The target is a bacterial DUF1844 domain-containing protein.

Target sequence: MGLLFSIHTGALAALGDVPDPHSAETRPDLQVAKHSIDLLGVLKKKTQGNLDADEERLLDNILYDLRMRFVQLSAGKK

Starting minibinder: SSPAQRARVALLHEIEDLVNDFLAFLSRMVEKNKRIRDTSGGEDAAQAQKSIDFGKNYMAALKVNAQKLRNEVLS

Here is the predicted structure of the unmutated complex.
């Protein structure tokens, strides 16, 4: 639980901690966000069948949310 | 000890390996931003420092929670 929380929080920070996306100095940390999301995907695969239903649902929800945010950020210049 | 405990420990080790690989990635990101900070001025250096602080905090949280997971599995 705590490890998933830490990765979720870190990924959200990388996606939402863009210091000023309208500034010339704006650099979203998309590599950190992507690597965080990829880590969760690997964790899902490795823990398949070893999580209870609530843990599985939480991980699926976290991945869905982060992937949607990642796509929105990548396309957010529209 | 039991087959179930051995399976839990094996999974723990796989998770720890993944976390260690990710910590190495975060460490490289921190070092890259230290170079940017040291070779840039103004807002670029300030932004690099924010990325350094973010990376260090993320690494610290991962280490704490990986240790907590290890303690739970082995206790």
């Amino acid at each position: 639980m705590g490890l998933l929380f830490s990765i979720h929080t870190g990924a959200l920070a990388a996606l939402g901690d863009v210091p000023d996306p309208h500034s010339a100095e704006t650099r979203p940390d998309l590599q950190v966000a992507k690597h965080s999301i990829d880590l969760l995907g690997v964790l899902k695969k490795k823990t398949q069948g070893n999580l209870d239903a609530d843990e599985e649902r939480l991980l699926d929800n976290i991945l869905y949310d982060l992937r949607m945010r990642f796509v929105q950020l990548s396309a957010g210049k529209k | 000890s039991s087959p179930a405990q051995r399976a839990r420990v094996a999974l723990l080790h796989e998770i720890e390996d993944l976390v260690n690989d990710f910590l190495a990635f975060l460490s490289r990101m921190v070092e890259k931003n230290k170079r940017i900070r040291d070779t840039s001025g103004g807002e670029d250096a300030a932004q690099a420092q924010k990325s350094i602080d973010f990376g260090k905090n993320y690494m610290a949280a991962l280490k704490v929670n990986a240790q907590k997971l290890r303690n739970e599995v082995l206790s």

All structures and binding outcomes described here were computed, and none was measured in an assay.

## Variant 1: positions 15 and 18

The binder's first helix received I to W at position 15 and L to I at position 18. I15 had rested on target L43, and L18 on target V42 and K46. With both mutations, the target was predicted to find the binder a looser partner, and the starting design remained the current lead. No reliable bound arrangement emerged. Tryptophan may have been too bulky beside L43, but neither mutation was tried alone.

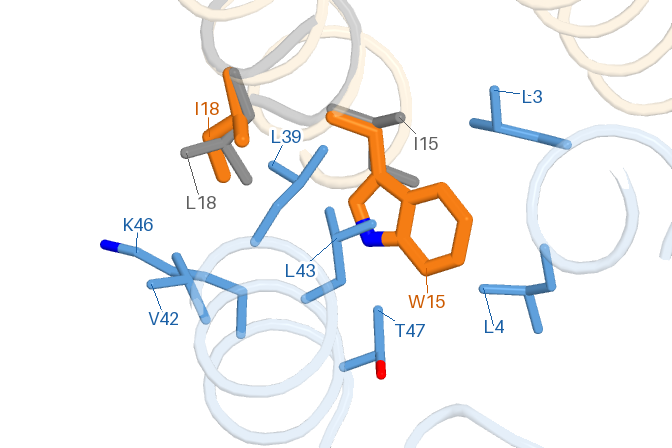
I to W at position 15 and L to I at position 18 near target V42, L43 and K46, with old side chains gray, new ones orange and target residues blue. The close-ups each come from a single predicted structure, whose polar contacts are dashed; the description keeps to bonds found in a majority of the models.

## Variant 2: position 47

Q to D at position 47, in the second helix, replaced a glutamine that only grazed target E25, T26 and R27. The predicted strength of binding persisted, and the mutation was not kept. The aspartate brushed only R27, while binder L26 settled against target V32. The glutamine's faint loop contacts probably contributed little at this stage.

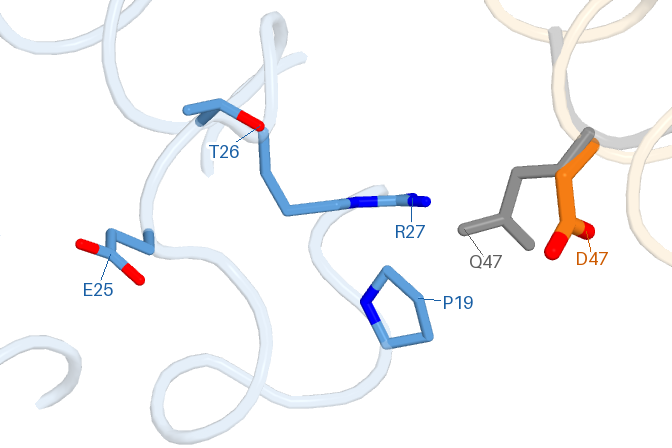
Q to D at position 47, beside target E25, T26 and R27.

## Variant 3: position 22

F to T at position 22 removed a ring that lay against target H35, S36 and L39. Introduced into the current lead, it produced a loss in predicted binding. The binder could no longer be placed with confidence, which suggested that threonine was too short to cover this stretch of target helix.

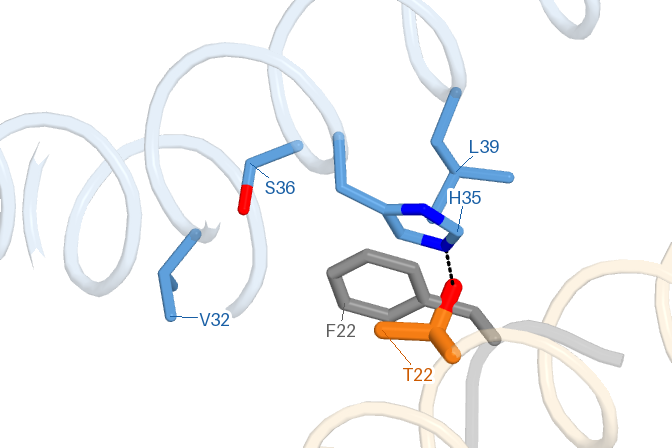
F to T at position 22, with target H35, S36 and L39.

## Variant 4: position 25

F to H at position 25 altered the residue covering target Q31, V32 and H35. There was reason to expect weaker binding. The histidine held on to H35 alone, although binder L26 gained a contact with target V32. A smaller, more polar ring seemed a poor substitute for phenylalanine over the valine.

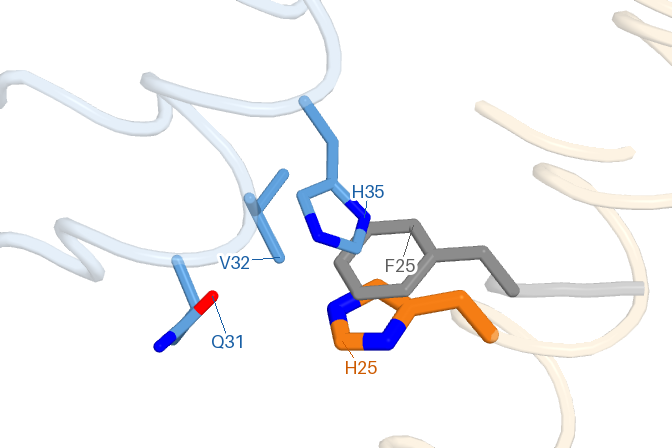
F to H at position 25, with target Q31, V32 and H35.

## Variant 5: positions 44 and 48

D to H at position 44 and A to Y at position 48 changed two residues with no lasting hold on the target. The target was predicted to find this binder an essentially unchanged partner, so the current lead stayed. Neither new side chain engaged the target steadily, which probably explained the indifference.

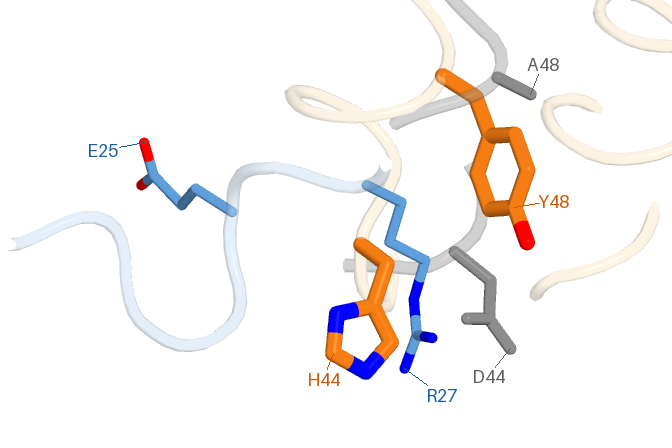
D to H at position 44 and A to Y at position 48, near target E25 and R27.

## Variant 6: positions 15 and 47

I to Y at position 15 came with Q to R at position 47. The isoleucine had sat on target L43, and the glutamine had skimmed target E25, T26 and R27. Predicted binding strength shrank sharply, and the modelled complex was uncertain. An aromatic at 15 may again have crowded the interface, and arginine may have been repelled by target R27, but the effects could not be separated.

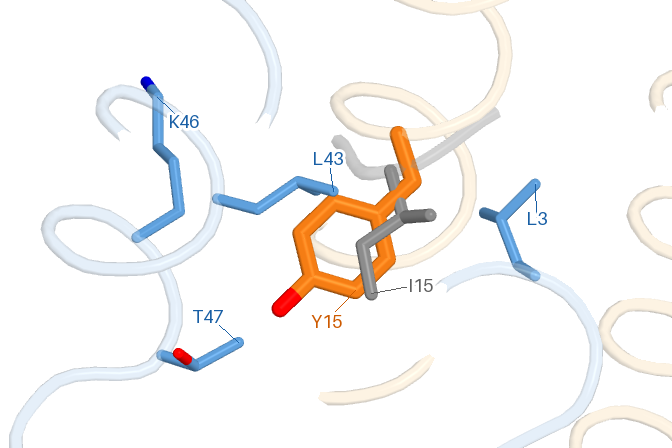
I to Y at position 15, among target L3, L43, K46 and T47.

## Variant 7: positions 22 and 62

F to Y at position 22 was paired with L to F at position 62. F22 had covered target H35, S36 and L39, while L62 had lightly met target L3, S6 and I7. Together the mutations produced a large loss in predicted binding. There was no dependable structure to inspect. Both added bulk, so either might have kept the helices from closing together.

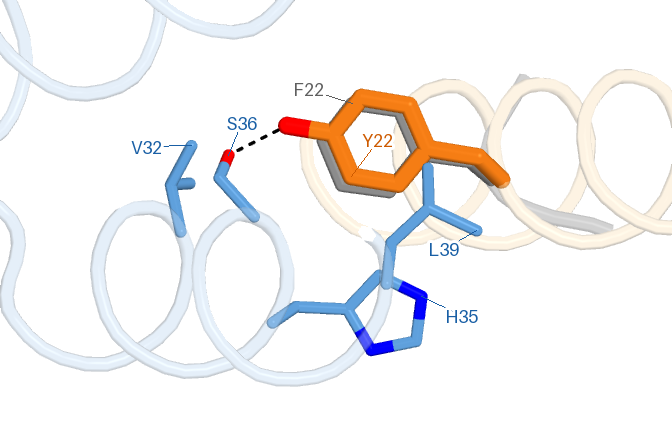
F to Y at position 22, facing target H35, S36 and L39.

## Variant 8: positions 25 and 58

This variant combined F to N at position 25 with Y to I at position 58. F25 had lain over target Q31, V32 and H35. Y58 had contacted target I7, G10 and V32 and hydrogen-bonded to target S36. Binding was expected to be weaker, and the binder's placement became doubtful. Losing two rings that both met V32 plausibly hollowed out the middle of the interface.

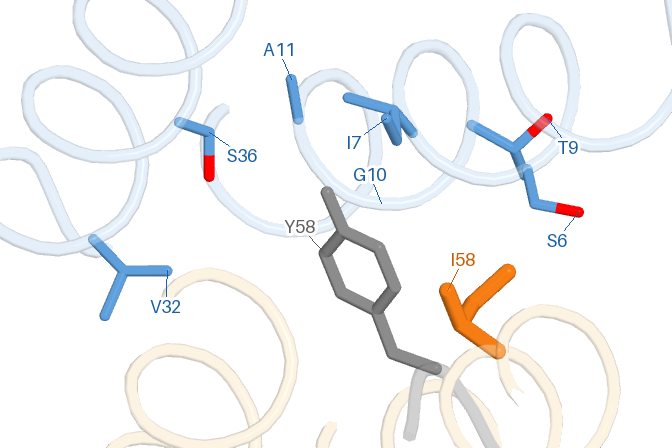
Y to I at position 58, with target I7, G10, V32 and S36.

## Variant 9: position 26

L to T at position 26 changed a leucine that only just reached target V32. The prediction made this binder a looser partner, with no well-defined way of docking. So faint a contact did not explain the loss. Threonine, being polar and branched close to the backbone, may have unsettled the binder's helix or its nonpolar face.

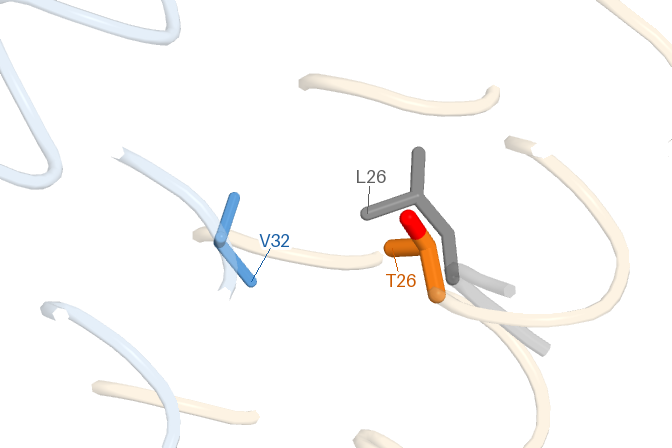
L to T at position 26, next to target V32.

## Variant 10: positions 22 and 44

F to T at position 22 returned, now with D to Y at position 44. F22 had leaned on target H35, S36 and L39, whereas D44 had no steady partner. Computed binding strength fell steeply, and no trustworthy complex was obtained. The missing ring probably contributed, as it had when removed alone, though any added cost of the tyrosine went unexplained.

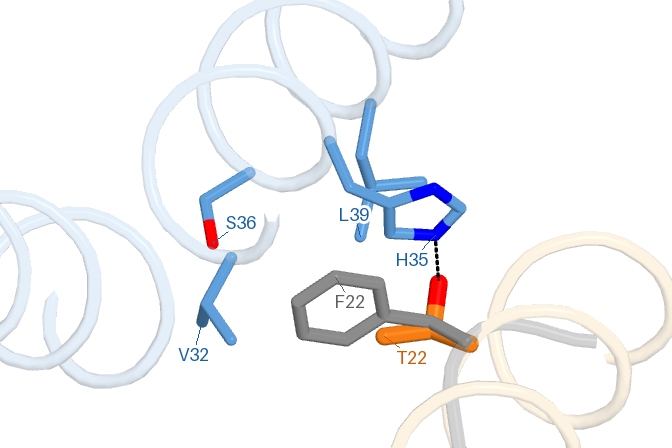
F to T at position 22, opposite target V32, H35, S36 and L39.

## Variant 11: positions 47 and 65

Q to T at position 47 accompanied N to I at position 65. Q47 had brushed the target loop from E25 to R27, and N65 had touched target G2 and L3 while hydrogen-bonding to target S6. In the current lead, the pair produced a loss in modelled binding. The new contacts could not be read reliably. Isoleucine's side chain cannot hydrogen-bond to S6, a plausible cause that was not isolated.

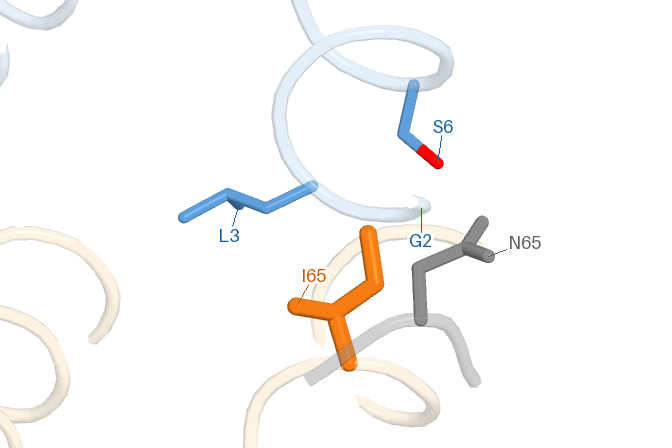
N to I at position 65, with target G2, L3 and S6.

## Variant 12: positions 22 and 54

F to H at position 22 was joined by F to I at position 54. F22 had met target H35, S36 and L39, and F54 had spanned target G10, A13, A14 and V32. There was reason to expect stronger binding, and this variant became the current lead.

The histidine kept the old ring's neighbours and added a hydrogen bond to S36. The isoleucine lay against target A13 and D17, while binder L26 reached target V32 and binder M29 reached target P28 and Q31. A polar ring may have suited the serine, and less bulk at 54 may have let the first helix settle closer, but neither mutation could be credited alone.

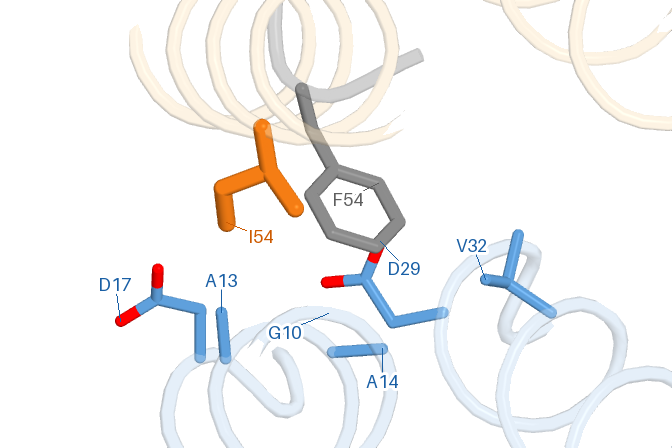
F to I at position 54, near target G10, A13, A14, D17 and V32.

## Variant 13: positions 14 and 58

E to D at position 14 shortened a residue salt-bridged to target K46. Alongside it, Y to M at position 58 replaced the ring that met target I7, G10 and V32 and bonded to target S36. The target was predicted to find this a far looser partner than the new lead, and the binder had no clear seat. Aspartate may have fallen short of the lysine, and methionine offered neither tyrosine's flat face nor its hydroxyl.

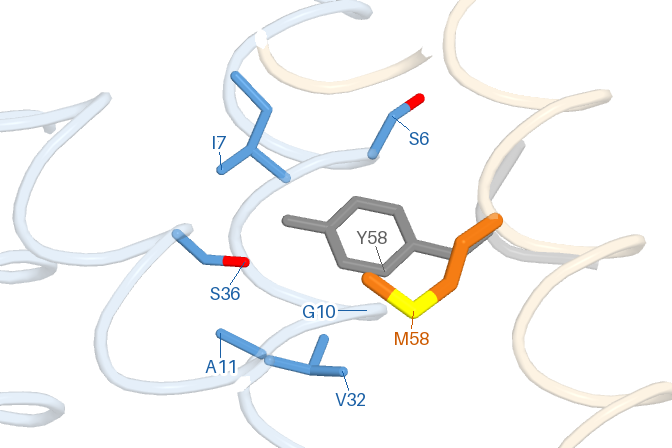
Y to M at position 58, among target I7, G10, V32 and S36.

## Variant 14: position 51

S to H at position 51 enlarged a residue that scarcely reached target D29. The predicted strength of binding grew, and the mutation joined H22 and I54 in the current lead.

The histidine pressed against target T26 and D29 and hydrogen-bonded to the backbone of target R27. Binder D44 gained a salt bridge to R27, and binder K32 a hydrogen bond to target Q31. Binder Q47 left target D17 and P19 to bond with the backbone of target E25, and binder M29 lost target P28. The longer polar side chain appeared to anchor the target loop where neighbouring residues could engage it.

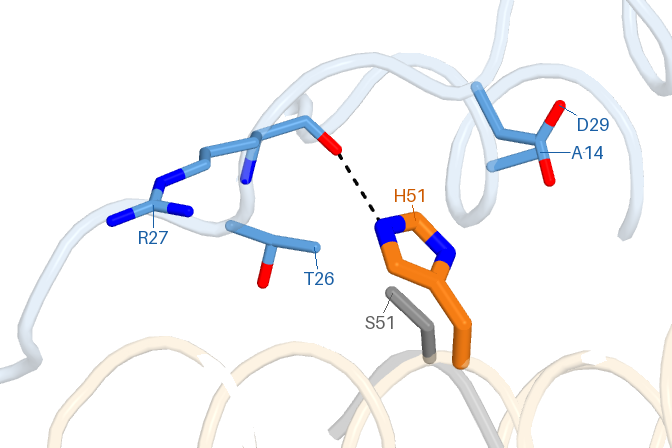
S to H at position 51, with target A14, T26, R27 and D29.

## Variant 15: positions 25 and 58

F to M at position 25 was combined with Y to T at position 58. The phenylalanine had covered target Q31, V32 and H35, and the tyrosine had linked target I7, G10, V32 and S36. Introduced into the current lead, the pair produced a large loss in predicted binding. No convincing complex remained. As in variant 8, the replacements probably could not reproduce the rings' broad packing or the bond to S36.

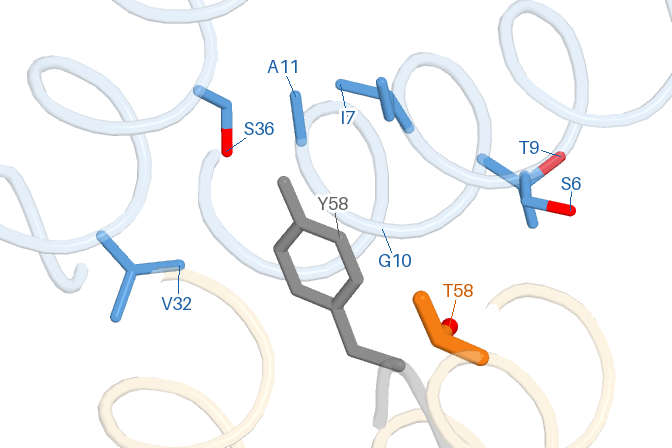
Y to T at position 58, beside target I7, G10, V32 and S36.

## Variant 16: position 43

E to M at position 43 removed an acidic side chain in glancing contact with target R27. Binding was expected to be much weaker. The methionine made no consistent contact with the target, a small difference that did not account for so large a loss. The glutamate may have attracted R27 at a distance or helped stabilize the binder's second helix.

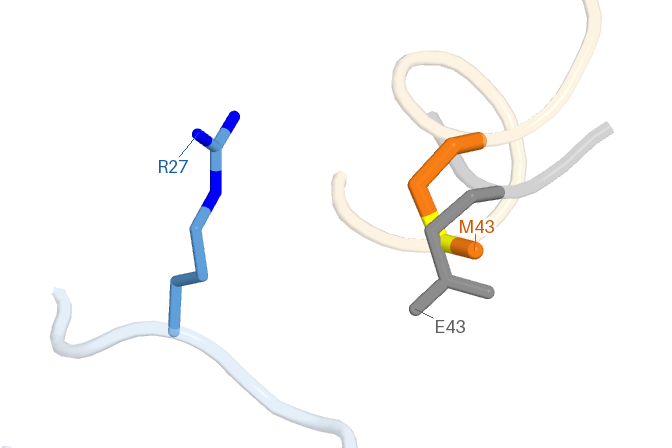
E to M at position 43, near target R27.

## Variant 17: positions 15 and 25

I to M at position 15 came with F to S at position 25. I15 had touched target L43, and F25 target Q31, V32 and H35. The computed result was a far looser partner whose position on the target was unresolved. Serine probably left the patch around V32 uncovered, in keeping with the other replacements of F25, while methionine's share remained unknown.

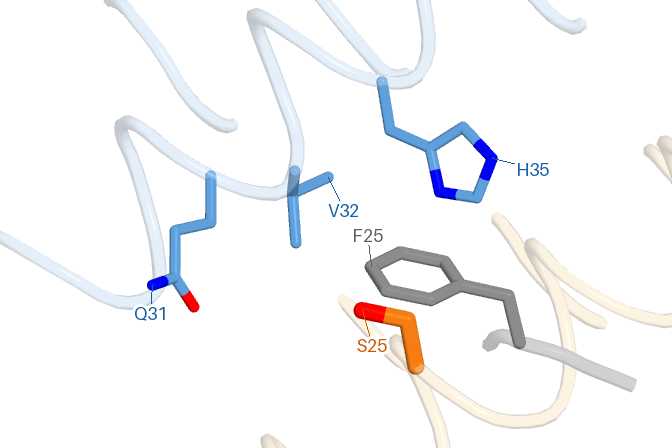
F to S at position 25, facing target Q31, V32 and H35.

## Variant 18: position 65

N to D at position 65 put a charge on a residue that, in the current lead, touched target G2 and hydrogen-bonded to target S6. Predicted binding strength grew, and the mutation was kept. The aspartate preserved both contacts and also met target L3. Nearly the same shape as asparagine, it may have accepted a stronger hydrogen bond from S6, and its charge may have suited the partially positive start of that target helix.

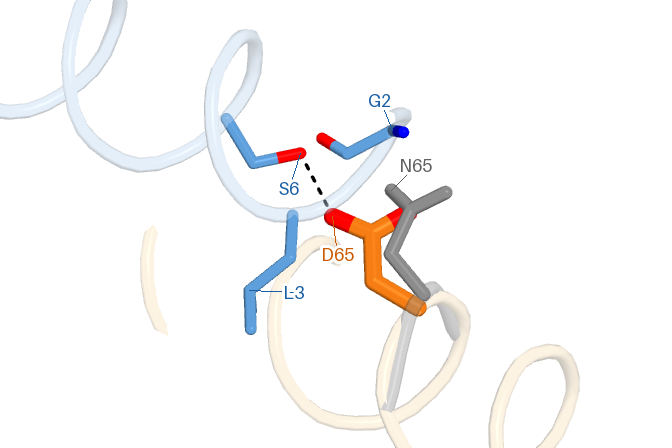
N to D at position 65, beside target G2, L3 and S6.

## What the predictions favored

Variant 18 was the best design overall and was predicted to bind far better than the start. It carried F to H at position 22, S to H at position 51, F to I at position 54 and N to D at position 65.

Final sequence: SSPAQRARVALLHEIEDLVNDHLAFLSRMVEKNKRIRDTSGGEDAAQAQKHIDIGKNYMAALKVDAQKLRNEVLS

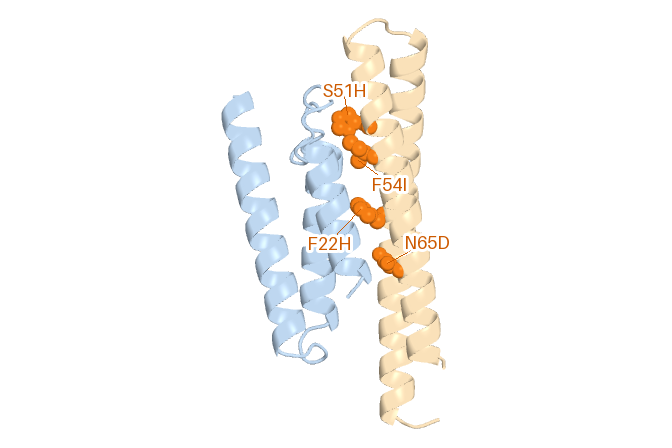
The whole final complex, with the target pale blue, the binder pale orange and side chains that differ from the start as orange spheres.

On the binder's first helix, the predictions favored aliphatic residues at 11, 15, 18 and 19 against the surface formed by target L3, L39, V42, L43, K46 and T47, with binder E14 pairing with K46. Position 22 suited a compact ring over target H35, S36 and L39, and in the final model its histidine bonded to H35 rather than S36. Binder F25, L26, M29 and Y58 surrounded target V32, with Y58 also bonding to target S36.

The favored second helix carried polar groups on either side of Y58: histidine at 51 and acids at 43 and 44 toward the target loop around R27, and aspartate at 65 for target S6. Binder Q47 and K50 added hydrogen bonds to that loop's backbone. Isoleucine at 54, on target A13, was only assessed together with H22.

Single mutations argued against threonine at 22 or 26, histidine at 25 and methionine at 43. Paired mutations argued, less directly, against aromatics at 15, extra bulk at 22 and 62, a shorter acid at 14, isoleucine at 65 and the loss of the ring at 25 or 58. The predictions also favored caution with faint contacts, since binder L26 and E43 both looked dispensable and were costly to replace.